A lone cysteine sits on a long, largely hydrophobic helical surface of a mobilization protein from Oscillospiraceae. That surface is the site for a 79-residue minibinder built from two helices.

The target, which may be one domain of the full protein: MDSRTKRFELRLNAHEKEVLKERAAKAGVSVSDLVRLALVYSDRLTVRTIDISPLRDLCYELTKQGTNLNQFMRFLNTYGGDAYNRVAAKQLIENIGDMILRIGDAMAAFEREAERGGILIVHPPEDEDDL

The starting binder: DDDDDDDDDDERDDLFDELRTILKKLYTKLKPFADKLDDIDVATDDDEFDAVLDELEKSIKKLDKYVDKAIDLLDKIAR

The predicted pose of the binder on its target:
């Protein structure tokens, strides 16, 4: 009953256009029908964005702990073993180990999210106003 | 099997496998490193103590290199 009176434009390079045409031909539909079936009529399409910044931040914090430990070792080289604070050094090593385990957990969570289906976009938009 | 690299999931999986390998290598170096800190108390002269500190410093520099590689791989995964 409702006529299609609205127009949407999408710029494509030659490869993208050829792929879209080929997929529509395989399905036996027009490109417009493929887009409607896959993106508008289907409620099975989920587009999710995952922000990898927390994982990068953990790696940066690991760098800071390594720098702290390195400074600690340089202090020991200057003043010898009498300046050695074993408790502080072992705490830095434990913090590094804990951060490595946290990074592993974050990677596993990302992999689990990536396998839930739908389209996953890594590196989210920085500005929501563009939507 | 082909040289075509159009599959983004395969590239991401390869980068994650390499990051996991690097982090595992880092983690396995931490215990020997902590053990060497415990051994400092048993050093009997200044030369032996300096040798342990030199080995620890080399291990810290390797940790820095591994962490730098991990950050670089994460930047490649994030687009």

All structures and binding effects here come from computation, not experiment. Each trial mutates the template, meaning the best design so far, and is compared with it.

## Trial 1: D10E/L74M

Binder D10, in the first helix, has no steady target contact. L74, in the second, rests against target L55, R56 and the cysteine, C59. With D10E/L74M, would the complex be more or less stable?

Prediction: Much more stable.

M74 keeps those neighbours and reaches target I52, while E10 stays unengaged. Elsewhere, binder L37 trades I93 for F72, and D75 swaps its R56 salt bridge for a hydrogen bond to Y60. Flexible methionine may fit this hydrophobic patch better, though its effect is not isolated. Both mutations enter the template.

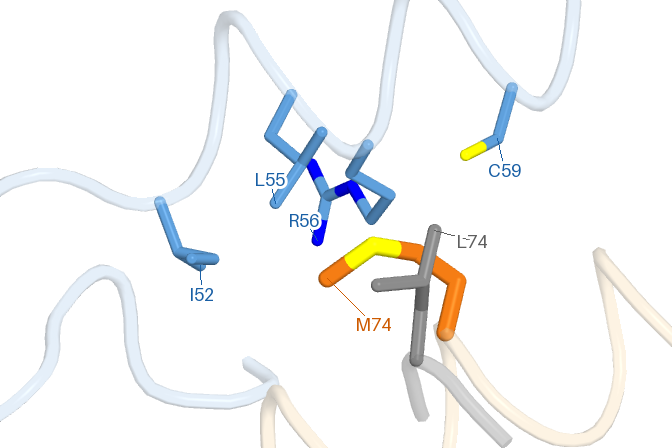
L74M beside target I52, L55, R56 and C59, with the old side chain gray, the new one orange and target residues blue. In every panel, a dashed line is a polar contact in that particular model; the discussion ignores those that don't recur across predictions.

## Trial 2: D8P/E57L

Binder D8 has no lasting contact, while E57, in the second helix, hydrogen-bonds to target N77. Does D8P/E57L improve complementarity?

Prediction: No, binding worsens sharply.

The variant cannot be placed reliably on the target. Leucine cannot make that hydrogen bond, and proline may disturb the first helix.

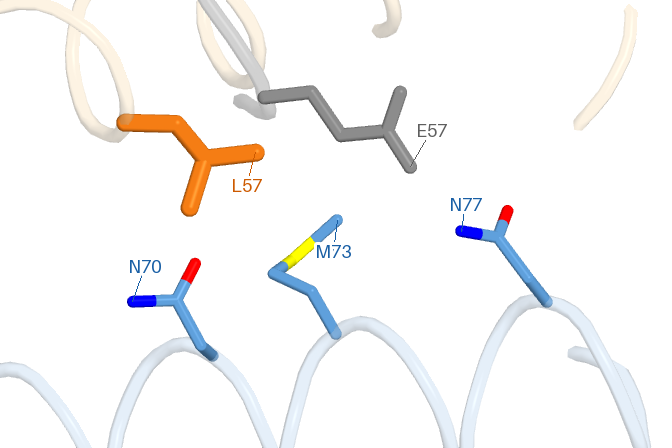
E57L near target N70, M73 and N77, with the variant overlaid on the template's pose.

## Trial 3: D38I/I71M

Binder D38, late in the first helix, forms a salt bridge with target K90. I71, in the second, lies against C59 and Y60. How does D38I/I71M rate as a modification?

Prediction: Very harmful, most likely.

No dependable binding mode emerges. Removing a negative charge beside lysine is one plausible cost, and methionine may fit less snugly than branched isoleucine.

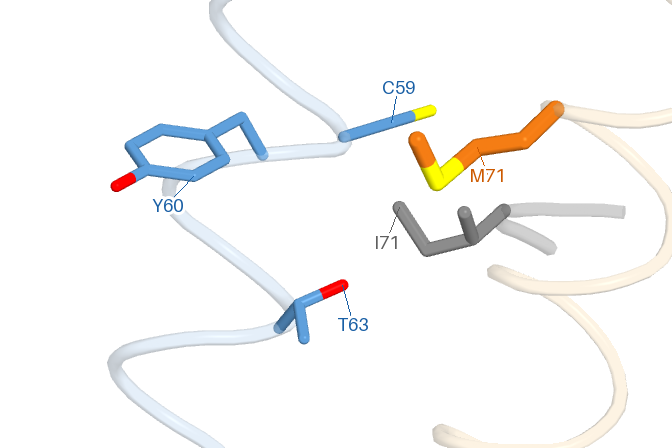
I71M beside target C59, Y60 and T63.

## Trial 4: F16H/D75M

Binder F16, in the first helix, nestles among target L55, M107, F110 and E111. D75 hydrogen-bonds to Y60. Briefly: F16H/D75M and binding?

Prediction: Impairs it.

The binder adopts a different pose, with H16 against target R48 and M75 against F110. Polar histidine may suit phenylalanine's greasy niche poorly, and methionine gives up the Y60 hydrogen bond.

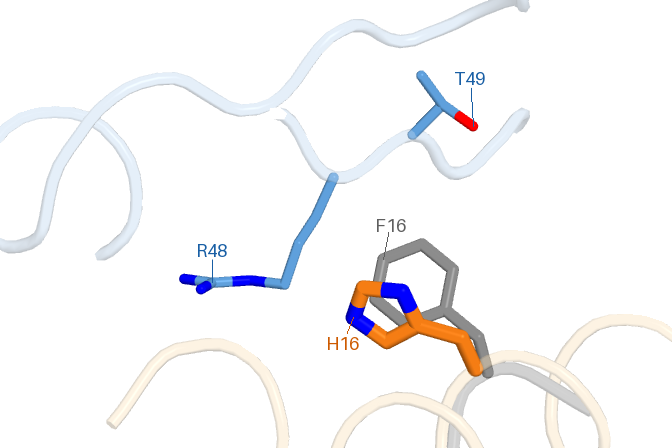
F16H near target R48 and T49, with the old binder overlaid on the new pose.

## Trial 5: F16V/L53I

Binder F16 occupies that same niche, while L53, in the second helix, meets target L76 and N77. Does F16V/L53I favour or disfavour binding?

Prediction: It strongly disfavours binding.

The pose becomes uncertain. Valine is probably too short to replace the ring, and both new residues branch close to the backbone, which helices tend to accommodate less well.

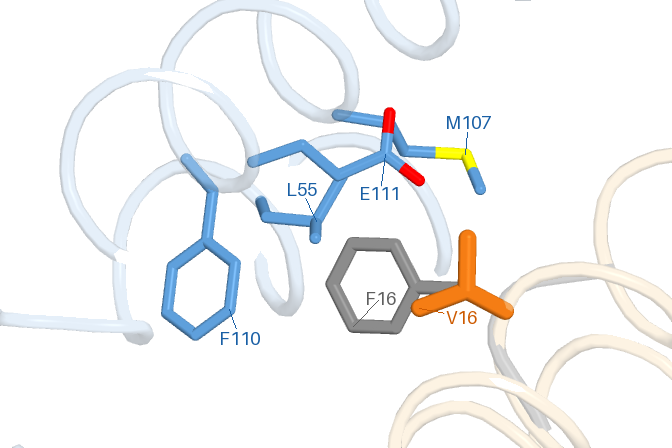
F16V among target L55, M107, F110 and E111, with the variant overlaid on the template's pose.

## Trial 6: F16H/E57N

This pair changes binder F16, beside target M107 and F110, and E57, the hydrogen-bond partner of N77. Does F16H/E57N leave affinity intact?

Prediction: No, affinity drops steeply.

No convincing complex forms in the model. Histidine again brings polarity to a hydrophobic patch, and the shorter asparagine may not reach N77.

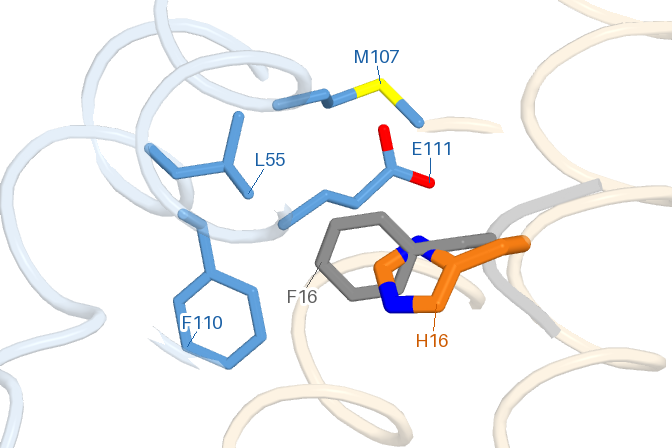
F16H among target L55, M107, F110 and E111, with the variant overlaid on the template's pose.

## Trial 7: Y27N/D38E

Binder Y27, midway along the first helix, covers target G97, I100 and L101, and D38 pairs with K90. Would Y27N/D38E make the complex more or less stable?

Prediction: Much less stable.

N27 touches only I100, and E38 finds no steady partner despite keeping the charge. Binder F16, L53 and M74 also lose contacts. Glycine leaves room on a helix surface that a broad ring can fill, and asparagine probably cannot.

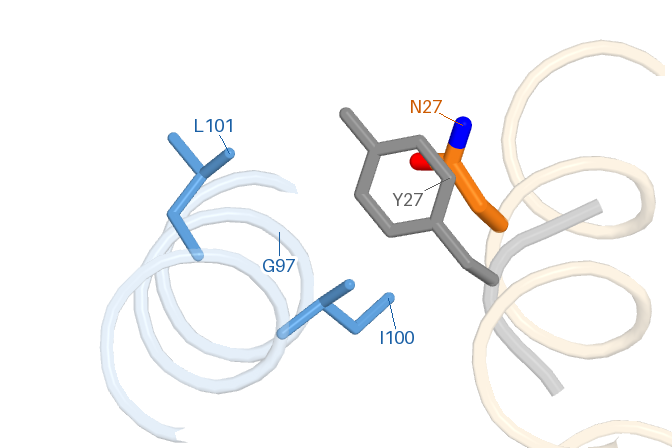
Y27N beside target G97, I100 and L101.

## Trial 8: R20V/L30P

In the binder's first helix, R20 leans on target M107 and forms a salt bridge with E111, while L30 contacts I93 and I96. Does R20V/L30P improve the fit?

Prediction: No, binding becomes far worse.

The pose changes, and neither new residue holds a contact. Valine lacks arginine's reach and charge, and a mid-helix proline probably distorts the binding face.

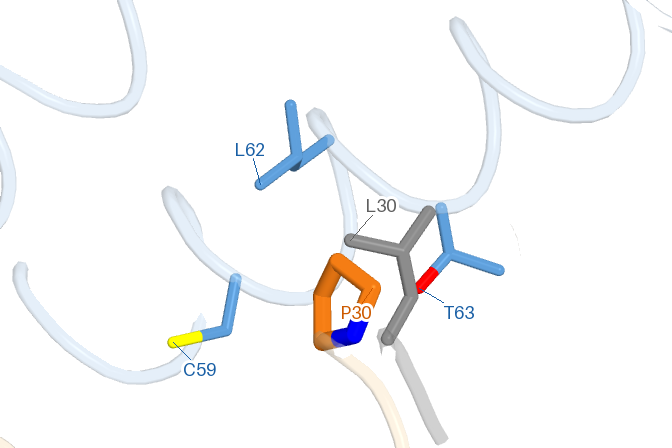
L30P near target C59, L62 and T63, with the old binder overlaid on the new pose.

## Trial 9: L19W/I40V

Binder L19 touches target M107, and I40, toward the end of the first helix, touches Y84 in a target loop. How does L19W/I40V rate?

Prediction: Severely harmful, most likely.

The binder's placement is unreliable. Tryptophan may crowd M107, while valine may leave a gap beside Y84.

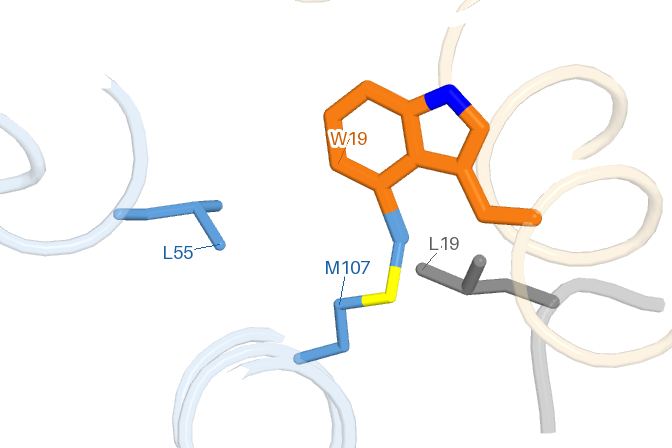
L19W beside target L55 and M107.

## Trial 10: Y27M/F33E

Binder Y27 spans target G97, I100 and L101, and F33, further along the helix, sits against L69 and I93. In brief: Y27M/F33E and binding?

Prediction: Impairs it badly.

The pose shifts. M27 retains G97 and L101, E33 has no steady contact, and binder I40 loses Y84. A charge facing leucine and isoleucine is the likelier problem, since burying it means shedding water without gaining a partner.

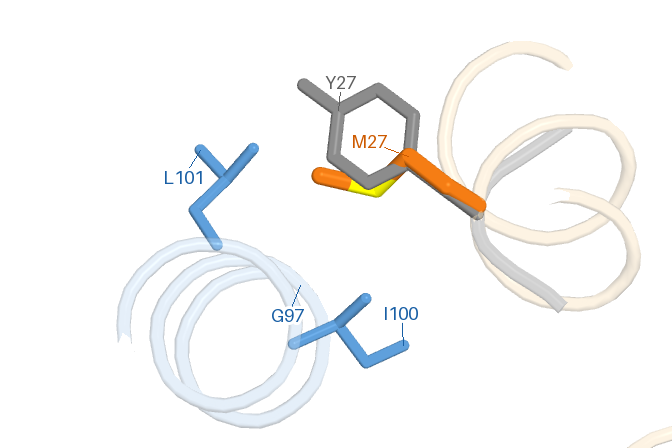
Y27M beside target G97, I100 and L101.

## Trial 11: D5G/I60A

Binder D5, early in the first helix, makes no steady contact. I60, in the middle of the second, presses on target L69 and M73. Is D5G/I60A favourable or unfavourable for binding?

Prediction: It favours binding.

A60 keeps M73, and binder L63 now takes up L69. The smaller side chain may let neighbouring residues settle against the target, and alanine suits helices well. G5 makes no steady contact, but a contribution cannot be excluded. Both mutations join the template.

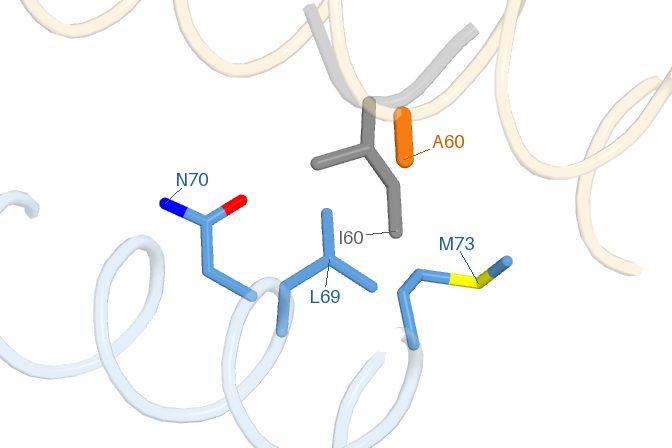
I60A beside target L69, N70 and M73.

## Trial 12: R20W/F33W

Binder R20 contacts target M107 and pairs with E111, while F33 now meets L69, M73 and I93. Does affinity survive R20W/F33W intact?

Prediction: No, it falls a long way.

No trustworthy pose is found. Tryptophan cannot replace the salt bridge, and its double ring may overfill the space at position 33.

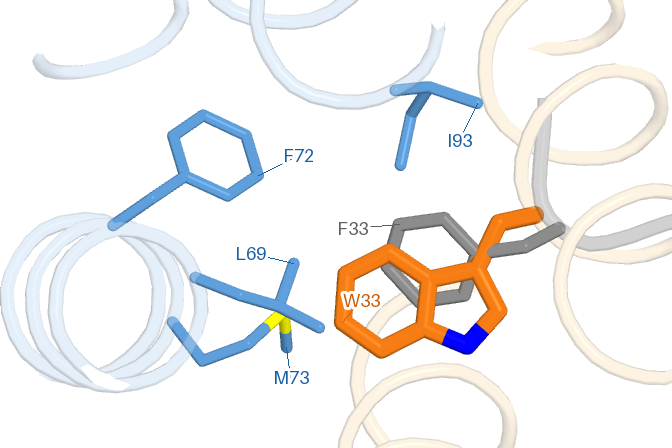
F33W among target L69, F72, M73 and I93, with the variant overlaid on the template's pose.

## Trial 13: E57L/I71K

Binder E57 now only grazes target M73 and N77, and I71 rests on C59. Would the complex be more or less stable with E57L/I71K?

Prediction: Far less stable.

The binding mode is unresolved. Lysine would bring a charge to the cysteine's hydrophobic patch, close to positive R56. E57L has now featured in another large loss, although its faint contacts here do not explain that.

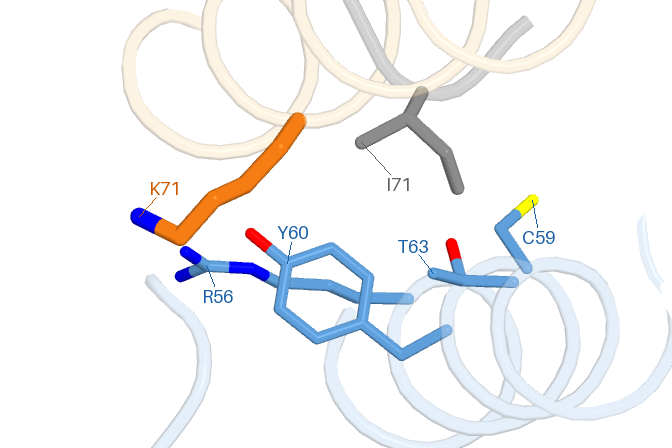
I71K near target R56, C59, Y60 and T63, with the variant overlaid on the template's pose.

## Trial 14: L53I/D64E

In the binder's second helix, L53 contacts target L76 and N77, and D64 hydrogen-bonds to N70. Does L53I/D64E improve complementarity?

Prediction: No, binding worsens greatly.

I53 keeps only L76, and E64 touches N70 without the hydrogen bond. Both swaps preserve the general chemistry, which suggests that exact shape and reach matter here.

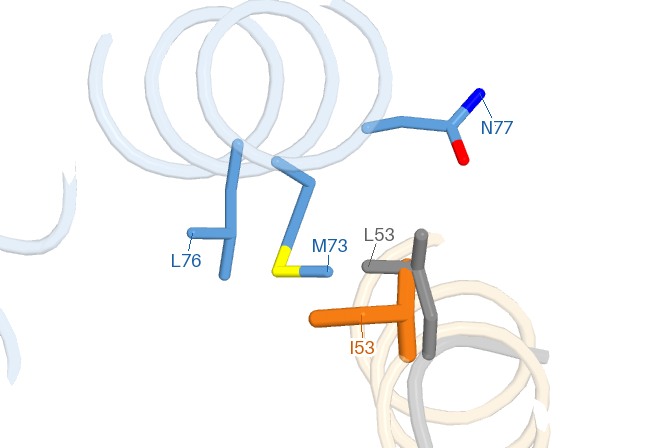
L53I beside target M73, L76 and N77.

## Trial 15: F16L/D64K

Binder F16 lies against target M107, F110 and E111, and D64 holds its hydrogen bond to N70. What is the verdict on F16L/D64K?

Prediction: Very harmful, most likely.

L16 keeps M107 and F110 but loses E111. K64 stretches over G66, L69, N70 and M73 without a hydrogen bond, and binder L56 loses M73. That wider contact apparently fails to compensate, perhaps because it puts a charge near hydrophobic residues.

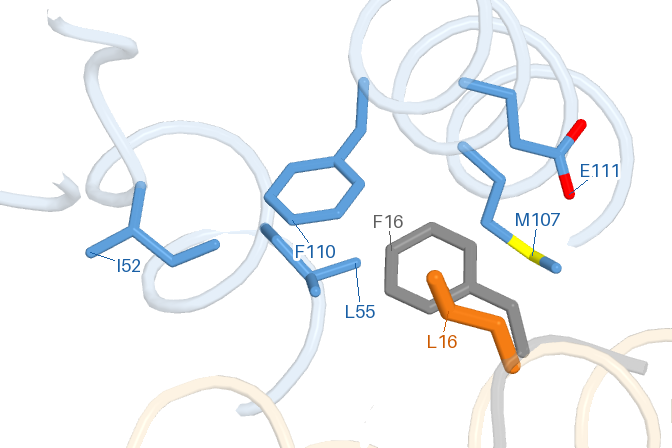
F16L among target I52, L55, M107, F110 and E111.

## Trial 16: F16M/D64R

The same binder positions change: F16, against target M107, F110 and E111, and D64, bonded to N70. Briefly: F16M/D64R and binding?

Prediction: Little or no effect.

M16 preserves phenylalanine's contacts, and R64 hydrogen-bonds to N70 and the backbone of G66. Binder R12 gains V122, while I71 loses C59. Hydrophobic reach at 16 and hydrogen bonding at 64 may matter more than a ring or a particular charge, though opposing effects could cancel. The template stays as it is.

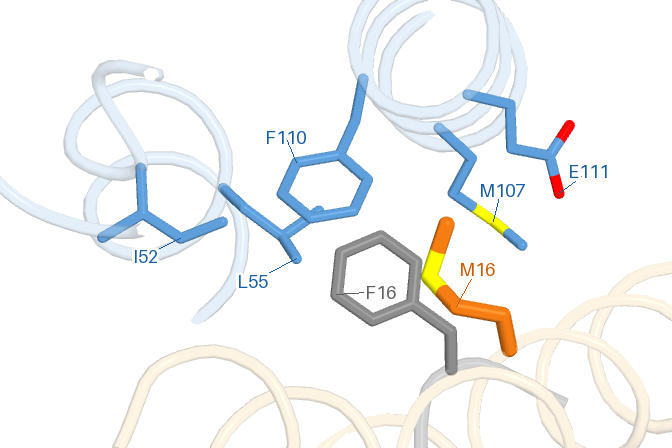
F16M among target I52, L55, M107, F110 and E111.

## Trial 17: I40W/M74F

Binder I40 sits against target L76 and Y84, and M74 against L55 and C59. Does I40W/M74F favour binding?

Prediction: It heavily disfavours binding.

The model settles on no reliable arrangement. Both mutations put rigid rings where aliphatic side chains already fit, so crowding is a reasonable suspect.

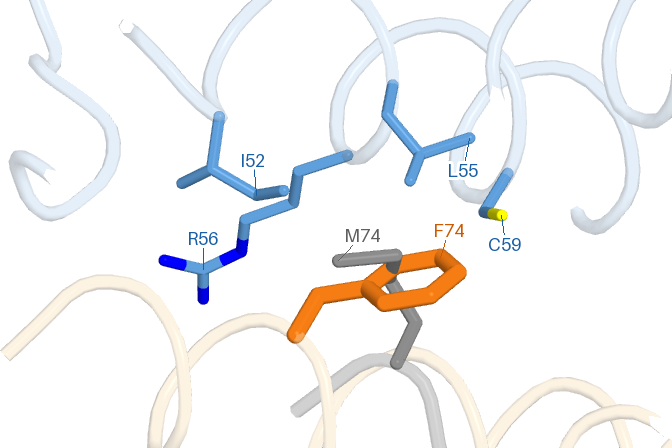
M74F near target I52, L55, R56 and C59, with the variant overlaid on the template's pose.

## Trial 18: F33L/E57Q

Binder F33 contacts target L69, M73 and I93, while E57 brushes M73 and N77. Is affinity preserved with F33L/E57Q?

Prediction: No, affinity drops sharply.

The pose is again in doubt. Leucine may underfill the space at 33. Glutamine keeps glutamate's length but removes its charge, and the contacts do not show whether that matters.

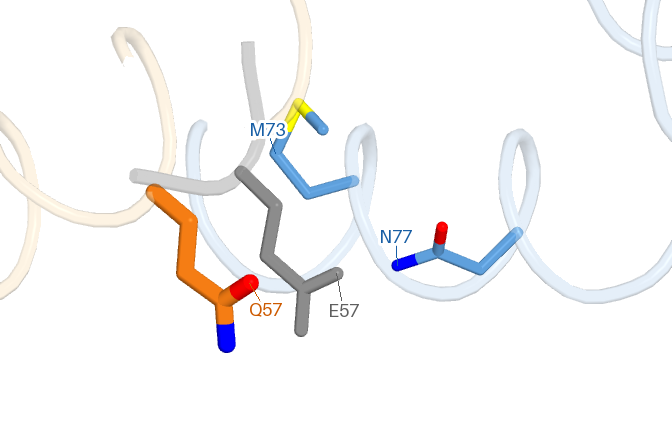
E57Q beside target M73 and N77, with the variant overlaid on the template's pose.

## Trial 19: I77T/A78G

At the end of the binder's second helix, I77 skims target I52 and A78 rests on R56. Would I77T/A78G leave the complex more or less stable?

Prediction: Much less stable.

T77 still skims I52, while G78 loses R56 and only brushes E126. Further away, binder R12 loses F110 and D64 loses its hydrogen bond to N70. Threonine and glycine may fray the helix end, loosening contacts beyond their own.

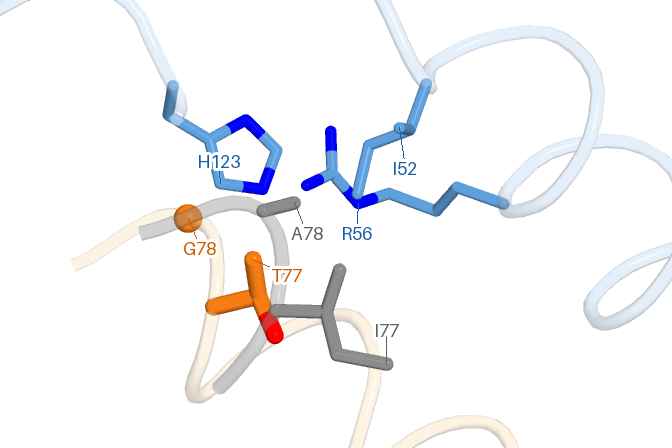
I77T/A78G near target I52, R56 and H123, with the old binder overlaid on the new pose.

## The best design

The template from trial 11 is the best overall, carrying D5G/D10E/I60A/L74M. It is predicted to bind far better than the start, with a confidently modelled interface.

Its sequence: DDDDGDDDDEERDDLFDELRTILKKLYTKLKPFADKLDDIDVATDDDEFDAVLDELEKSAKKLDKYVDKAIDLMDKIAR

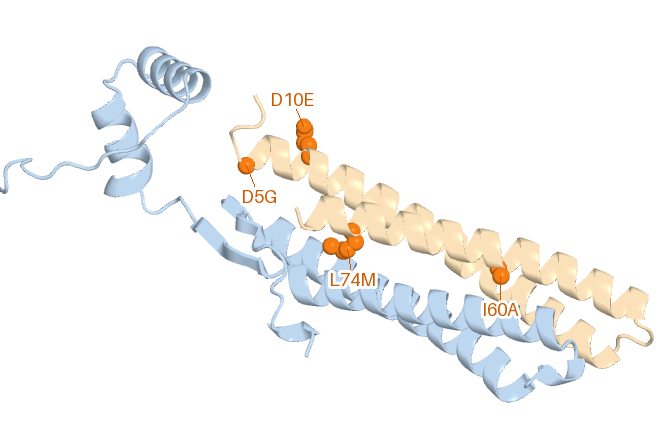
The final complex, with the target pale blue, the binder pale orange and side chains that differ from the start as orange spheres.

## What this target wants

Because mutations come in pairs, preferences at single positions are inferences.

Along the binder's first helix, the predictions favour well-sized hydrophobic side chains: phenylalanine, or possibly methionine, at 16 against target M107 and F110, leucines at 19, 23 and 30, tyrosine at 27 against I100, and phenylalanine at 33 against L69, M73 and I93. Binder L37 and I40 cover target Y84. Salt bridges flank this stripe, joining binder R20 to target E111 and binder D38 and D41 to target R86.

On the second helix, they favour leucine at 53 against target L76, a small alanine at 60 beside M73, and a hydrogen-bond partner for N70 at 64. Isoleucine at 71 and methionine at 74 cover target C59. Binder E57 seems worth keeping despite its light contact, since every variant replacing it fares much worse.

The predictions argue against polar or charged residues on the hydrophobic patches, larger rings in occupied spaces, and proline within the helices or glycine at the second helix's end. Even conservative swaps deserve caution, because this surface appears sensitive to shape as well as chemistry.